# Side-chain changes in a minibinder against the polycystin-1 PKD domain

The binder covers a patch of β-strands and an adjoining proline-rich loop on the PKD domain of human polycystin-1. This surface combines nonpolar side chains and accessible backbone groups with several charged residues.

Target sequence: NVTLQPERQFVQLGDEAWLVACAWPPFPYRYTWDFGTEEAAPTRARGPEVTFIYRDPGSYLVTVTASNNISAANDSALVEVQEPVLVT

Starting binder, a helical protein of 85 residues: SSGSIPERIARARLRNAENLKRAIEELLRAARRRPSPARRRELREILEAARRELDYLSRIREPEVRRAVREMEEPIREIERLLAQ

Modelled complex:
């Protein structure tokens, strides 16, 4: 099993989103990430932890796969990217 | 308020450290049972993966995570010694 934390977050456009995967049973795992769009790129990816930025507002489903030589599991989290509120 | 993103991340990091510590304890027990050559290769692969996760955790400055990392150093060295035989 694997879970992503936080399950849901709100970020302003241009700000980094931040996720950590927690996998069990307690094995050393390898992690791969799908950010829900080809245009997102990680700003940092280290093991179960990743930071990344989206270019457009929207609701994005981020999926992680945690695997070892025997098994794999995945989980997803929502990142809600908001435009800044303009004040005239 | 409670459960800010930094706080949730800190808890997840600590959970990962605790999980790795349990995995290392299991790996140590397996290494101590004088594994066959094929089993030793499997345990070495698991050890390599554990070292990658430990490298990630070692960069985290949170005190509880740093303590867990220090506690894993001796078991890792013992596993290395056992699998080199």
């Amino acid at each position: 099993n694997v879970t992503l934390q936080p399950e849901r977050q709100f970020v302003q456009l241009g700000d980094e989103a931040w996720l950590v995967a927690c996998a069990w049973p307690p094995f050393p795992y390898r992690y791969t990430w799908d950010f829900g769009t080809e245009e997102a790129a990680p700003t940092r990816a280290r093991g179960p932890e990743v930071t990344f930025i989206y270019r457009d507002p929207g609701s994005y489903l981020v999926t992680v796969t945690a695997s070892n030589n025997i098994s794999a599991a995945n989980d997803s989290a929502l990142v809600e990217v908001q435009e800044p509120v303009l004040v005239t | 308020s409670s459960g800010s993103i930094p706080e949730r991340i800190a808890r997840a990091r600590l959970r990962n450290a605790e999980n790795l510590k349990r995995a290392i304890e299991e790996l140590l027990r397996a290494a101590r049972r004088r594994p066959s050559p094929a089993r030793r290769r499997e345990l070495r692969e698991i050890l390599e993966a554990a070292r990658r996760e430990l490298d990630y955790l070692s960069r985290i400055r949170e005190p509880e995570v740093r303590r867990a990392v220090r506690e894993m150093e001796e078991p890792i060295r013992e596993i290395e010694r056992l699998l080199a035989q």

Binder helix 1 runs across target W18, V20 and C22 toward the loop at target P26 and F27. Helix 2 covers target P28, R46, P48 and E49. Residues not labelled as the target's belong to the binder.

All structures and effects come from comparing computed models of the complex, and none is measured. Each mutant is built on the running best, initially the starting design, and judged against it.

## P6E + A49V + P75L

P6E + A49V + P75L gives a large predicted loss. Of the three original residues, only A49 has a steady partner, target P28. The mutant cannot be placed reliably on the target, so its contacts do not reveal which change is responsible.

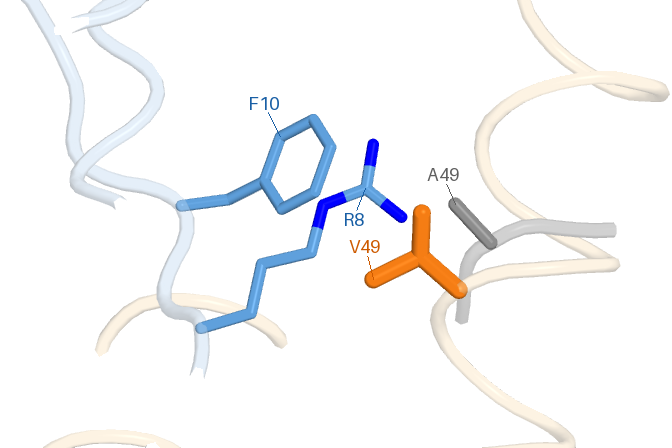
A49V near target R8 and F10, with the old binder overlaid on the new pose, the old side chain gray, the new one orange and target residues blue. Each close-up shows one of several predicted models, with close polar atoms joined by dashes; a bond that most other predictions lack is treated as absent in the text.

## A23L + E53I

A23L + E53I is expected to hurt badly. A23 originally rests against target P26 and F27, and E53 against target P48, but the mutant has no well-defined binding mode. Leucine may crowd the loop, although its effect is not isolated.

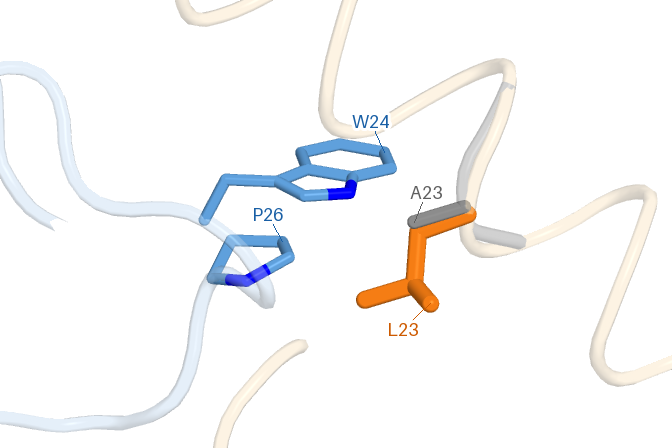
A23L with target W24 and P26, the old binder overlaid on the new pose.

## R15M + E53R

With R15M + E53R, predicted affinity is much lower. The replaced residues lie against target C22 and P48, respectively, and the new arrangement is uncertain. One possible cause is the charge reversal on a helix that already faces target R30 and R46.

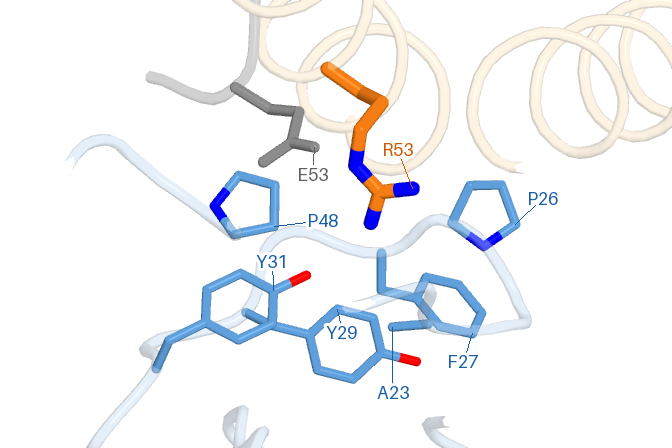
E53R among target F27, Y29, Y31 and P48.

## R22L + Y56V

R22L + Y56V is disfavored by the calculation. L22 keeps the contact with target P26. V56 still reaches target R46 but loses the tyrosine's packing against target P48 and E49, along with its hydrogen bond to the latter. The missing ring and hydroxyl are the likelier source of the loss.

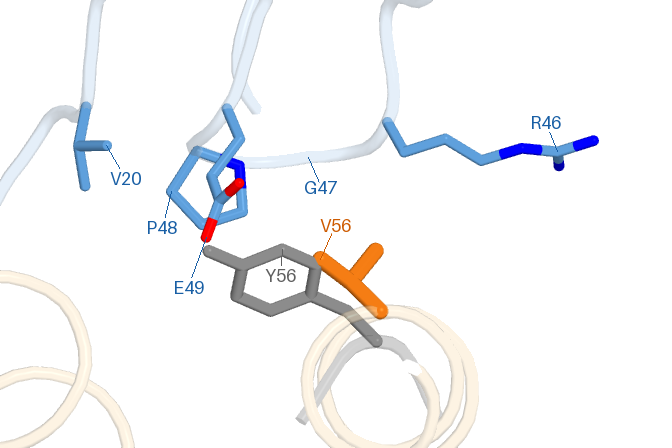
Y56V beside target R46, P48 and E49.

## N16V + N19F + R59Y

N16V + N19F + R59Y is predicted to be very harmful. N16 and N19 originally hydrogen-bond to the backbone of target A21 and A23, respectively, while R59 lies against target R46. Valine and phenylalanine side chains cannot form those bonds, which may explain why no dependable complex emerges.

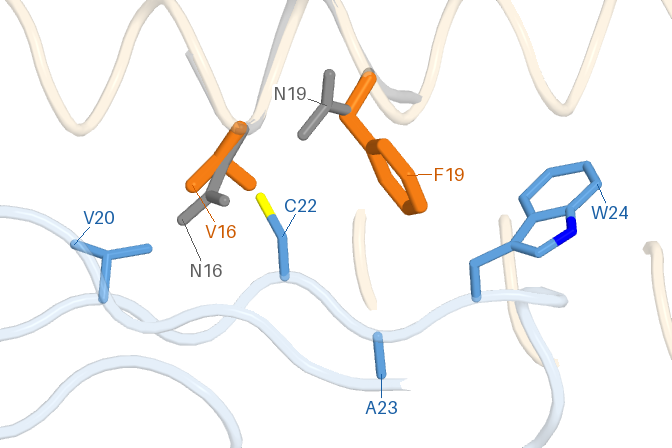
N19F and N16V with target V20, C22, A23 and W24, the old binder overlaid on the new pose.

## A12Y + N16Q + A49L

A12Y + N16Q + A49L brings a steep predicted loss, with the binder's placement unresolved. The alanines facing target V20 and P28 both become bulky, and the amide that bonds to target A21 moves one carbon outward. Any of these could disturb a close fit.

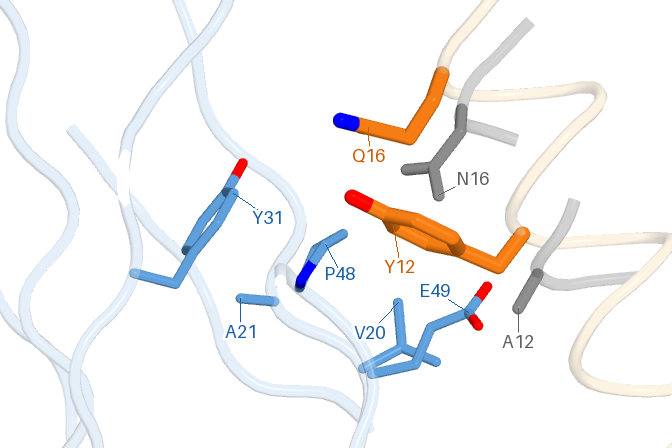
A12Y and N16Q with target V20, A21 and P48, the old binder overlaid on the new pose.

## N16M + A50V

N16M + A50V is strongly disfavored by the calculation. Methionine removes the amide that bonds to target A21, and valine adds a branch where A50 meets target P28. The model is too uncertain to show new contacts, but the lost hydrogen bond is a plausible contributor.

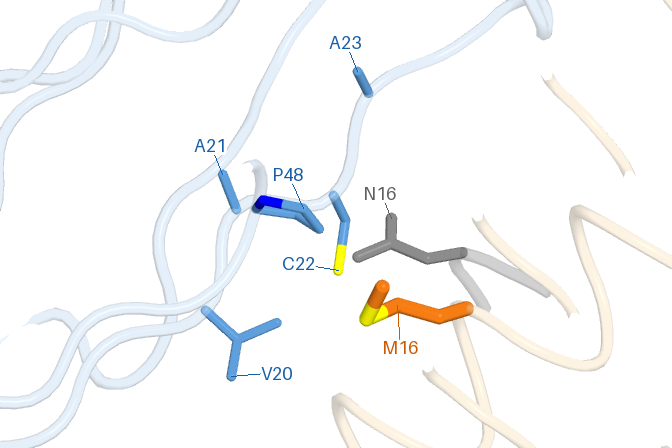
N16M near target A21, C22 and P48.

## N16V + A49F

N16V + A49F is expected to hurt. V16 touches target C22 and P48 but gives up the backbone bond, while F49 extends from target P28 to R30. The added packing, even with a new hydrogen bond from E53 to target Y31, apparently fails to compensate. The starting design remains the running best.

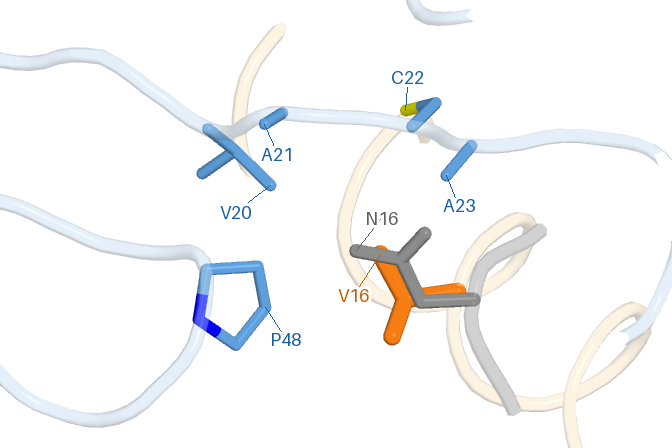
N16V alongside target A21, C22 and P48.

## P6E + R15Q

P6E + R15Q yields a predicted gain and becomes the running best. Q15 lies against target C22 just as arginine does, and position 6 has no steady partner before or after. The contacts do not explain the improvement, and neither change can be credited alone.

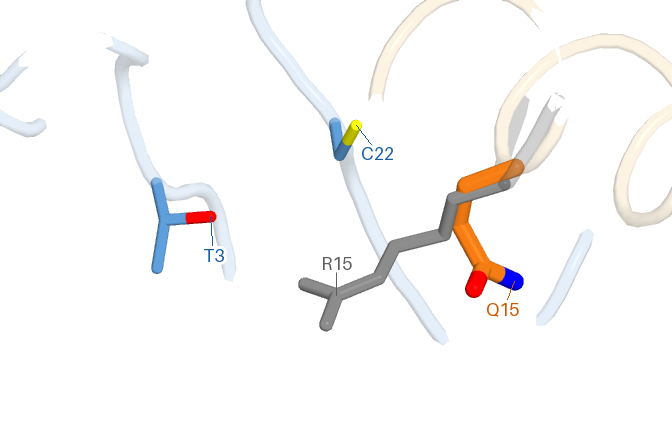
R15Q with target T3 and C22.

## R22I + A49V

For R22I + A49V, predicted affinity is higher, and both changes are carried forward. I22 retains target P26, while V49 adds target Y29 and R30 to the alanine's contact with target P28. A23 also shifts from target P26 to P28. Compact branched side chains may fit this loop more closely.

P6E and A49V now both belong to the running best, which points to P75L as the likely liability in the first mutant.

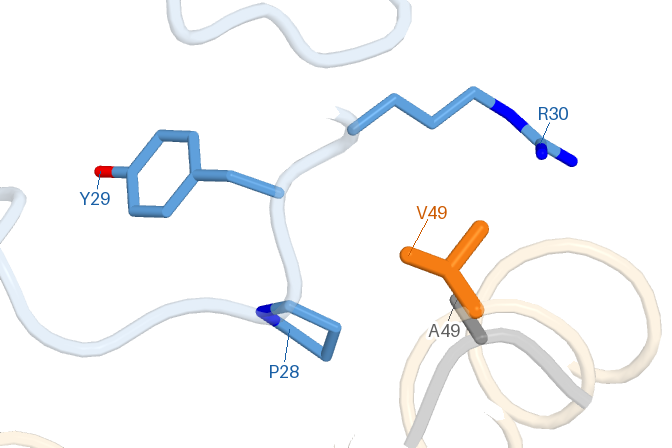
A49V against target P28, Y29 and R30.

## I22Y + A23M

I22Y + A23M is predicted to do substantial harm. Y22 adds target W24 to its contact with target P26, but M23 trades target F27 and P28 for P26. I46 also loses target F27 and P28, suggesting that the extra bulk pushes the loop away from its seat between the helices.

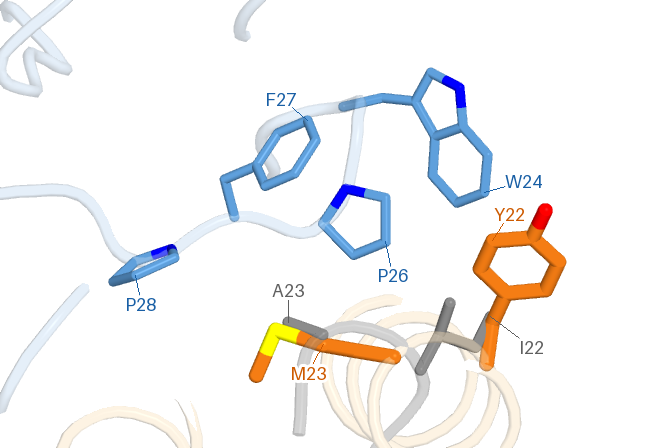
A23M and I22Y with target W24, P26, F27 and P28.

## A23V + I46V

A23V + I46V produces a large predicted loss. Both original residues contact target F27 and P28, and the mutant finds no convincing position on the target. Enlarging one side of this contact while trimming the other does not appear to preserve the fit.

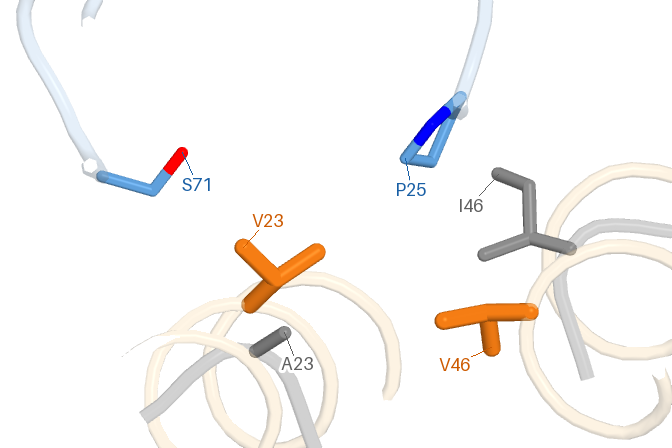
A23V and I46V with target P25 and S71, the old binder overlaid on the new pose.

## R52M + Y56K

R52M + Y56K is expected to hurt severely, and its docking is uncertain. Methionine removes a positive charge near target R30, but lysine introduces one near target R46. It also replaces the tyrosine that spans target R46, P48 and E49, so the result is consistent with a need for that ring.

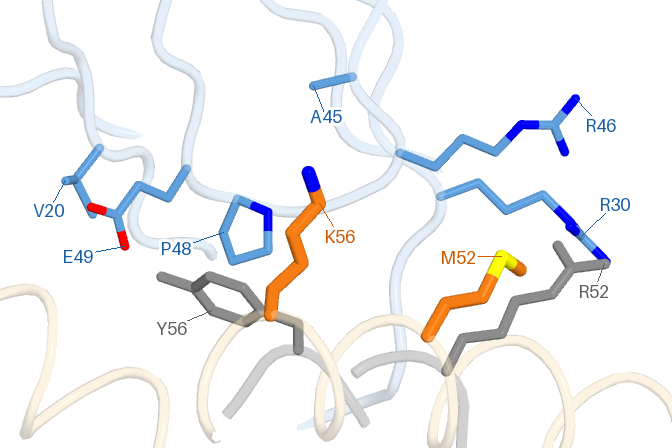
Y56K and R52M near target R30, R46, P48 and E49.

## A50V + R52W + E53N

With A50V + R52W + E53N, predicted affinity is lower. V50 stays on target P28, and W52 replaces a like-charge pairing with packing against target R30 and G47. Whereas E53 only grazes the target, N53 hydrogen-bonds to the backbone of target Y29. However, I46 loses target F27, so a poorer fit around the loop may outweigh these additions.

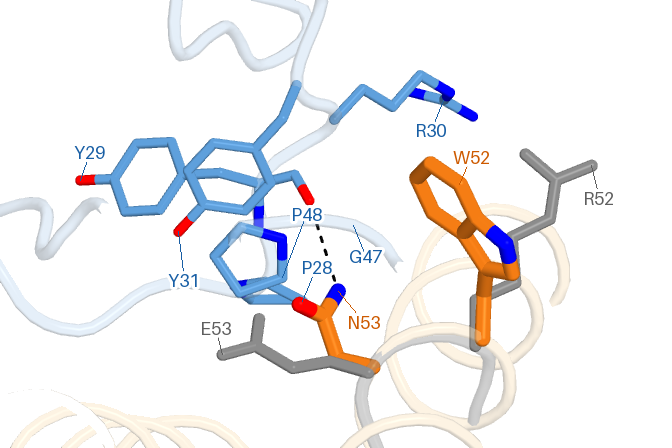
E53N and R52W with target Y29, R30 and G47.

## R34G + E53N + S58E

R34G + E53N + S58E is favored by the calculation and becomes the running best. N53 again bonds to the backbone of target Y29. Positions 34, in a binder loop, and 58, in helix 2, have no steady target contact before or after. The hydrogen bond is the most direct explanation, though effects on loop geometry or overall charge cannot be excluded.

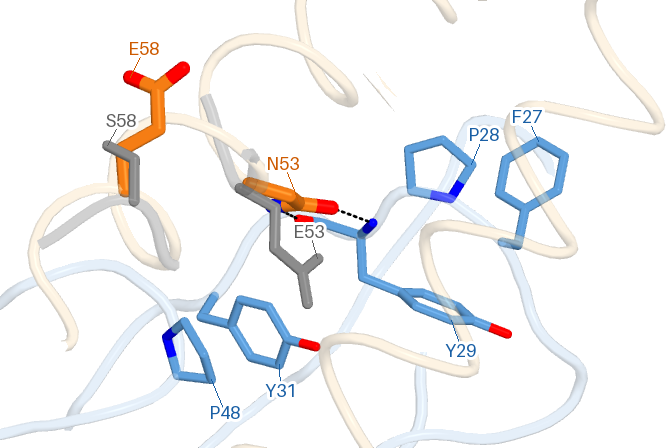
E53N and S58E, shown with target P28, Y29, Y31 and P48.

## I5S + A50K

I5S + A50K leads to a heavy predicted loss and no trustworthy placement. Serine removes most of the side chain that meets target P6, while lysine puts a charge at a position facing nonpolar target P28. Either could be costly.

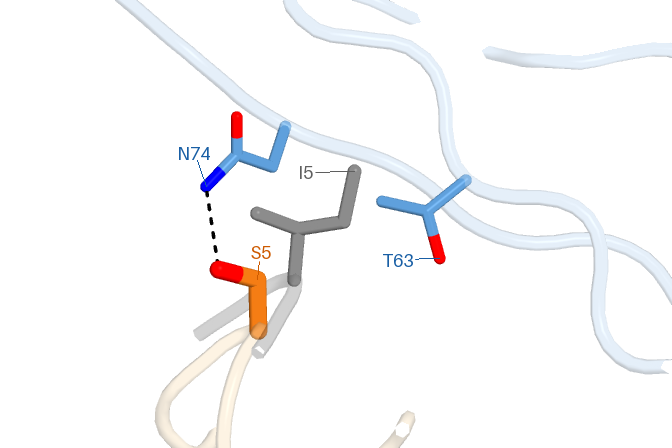
I5S with target T63 and N74, the old binder overlaid on the new pose.

## I9V + A50M

I9V + A50M is predicted to be slightly harmful and is not kept. V9 preserves the contacts with target W18 and V20, and M50 stays on target P28, although A23 loses that proline. The small penalty suggests that position 50 can accommodate a longer side chain if it is flexible and nonpolar.

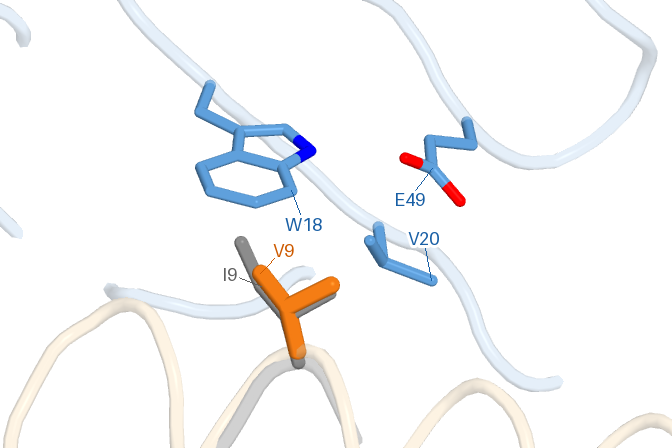
I9V beside target W18, V20 and E49.

## The final design and what the target wants

The best design is P6E + R15Q + R22I + R34G + A49V + E53N + S58E. It shows a large predicted gain over the start, and its interface is modelled with confidence.

Final sequence: SSGSIEERIARARLQNAENLKIAIEELLRAARRGPSPARRRELREILEVARRNLDYLERIREPEVRRAVREMEEPIREIERLLAQ

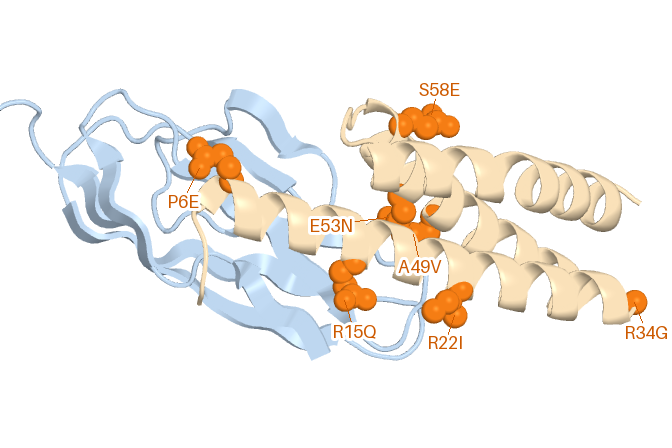
The final complex, with the target pale blue, the binder pale orange and side chains that differ from the start as orange spheres.

The predictions favor short amides that bond to the target's backbone: N16 to target A21, N19 to target A23 and N53 to target Y29. They also favor a close nonpolar fit around target P26, F27 and P28, supplied by branched I22, I46 and V49 and by small A23 and A50.

On the strands, the preferred design keeps Y56 across target R46, P48 and E49, with I9 on target W18 and V20, A12 on target V20, and Q15 on target C22 and W24. Salt bridges from R8 to target E7 and from R13 to target E49 complete the modelled interface, though neither is tested directly.

The calculations argue against replacing N16 or Y56, enlarging A23, or placing a positive charge at position 50 or 53. Because every mutant combines changes, these preferences are inferences. Across the series, added bulk often makes new contacts without a predicted gain, and the favored designs preserve both the backbone hydrogen bonds and the fit around the target's loop.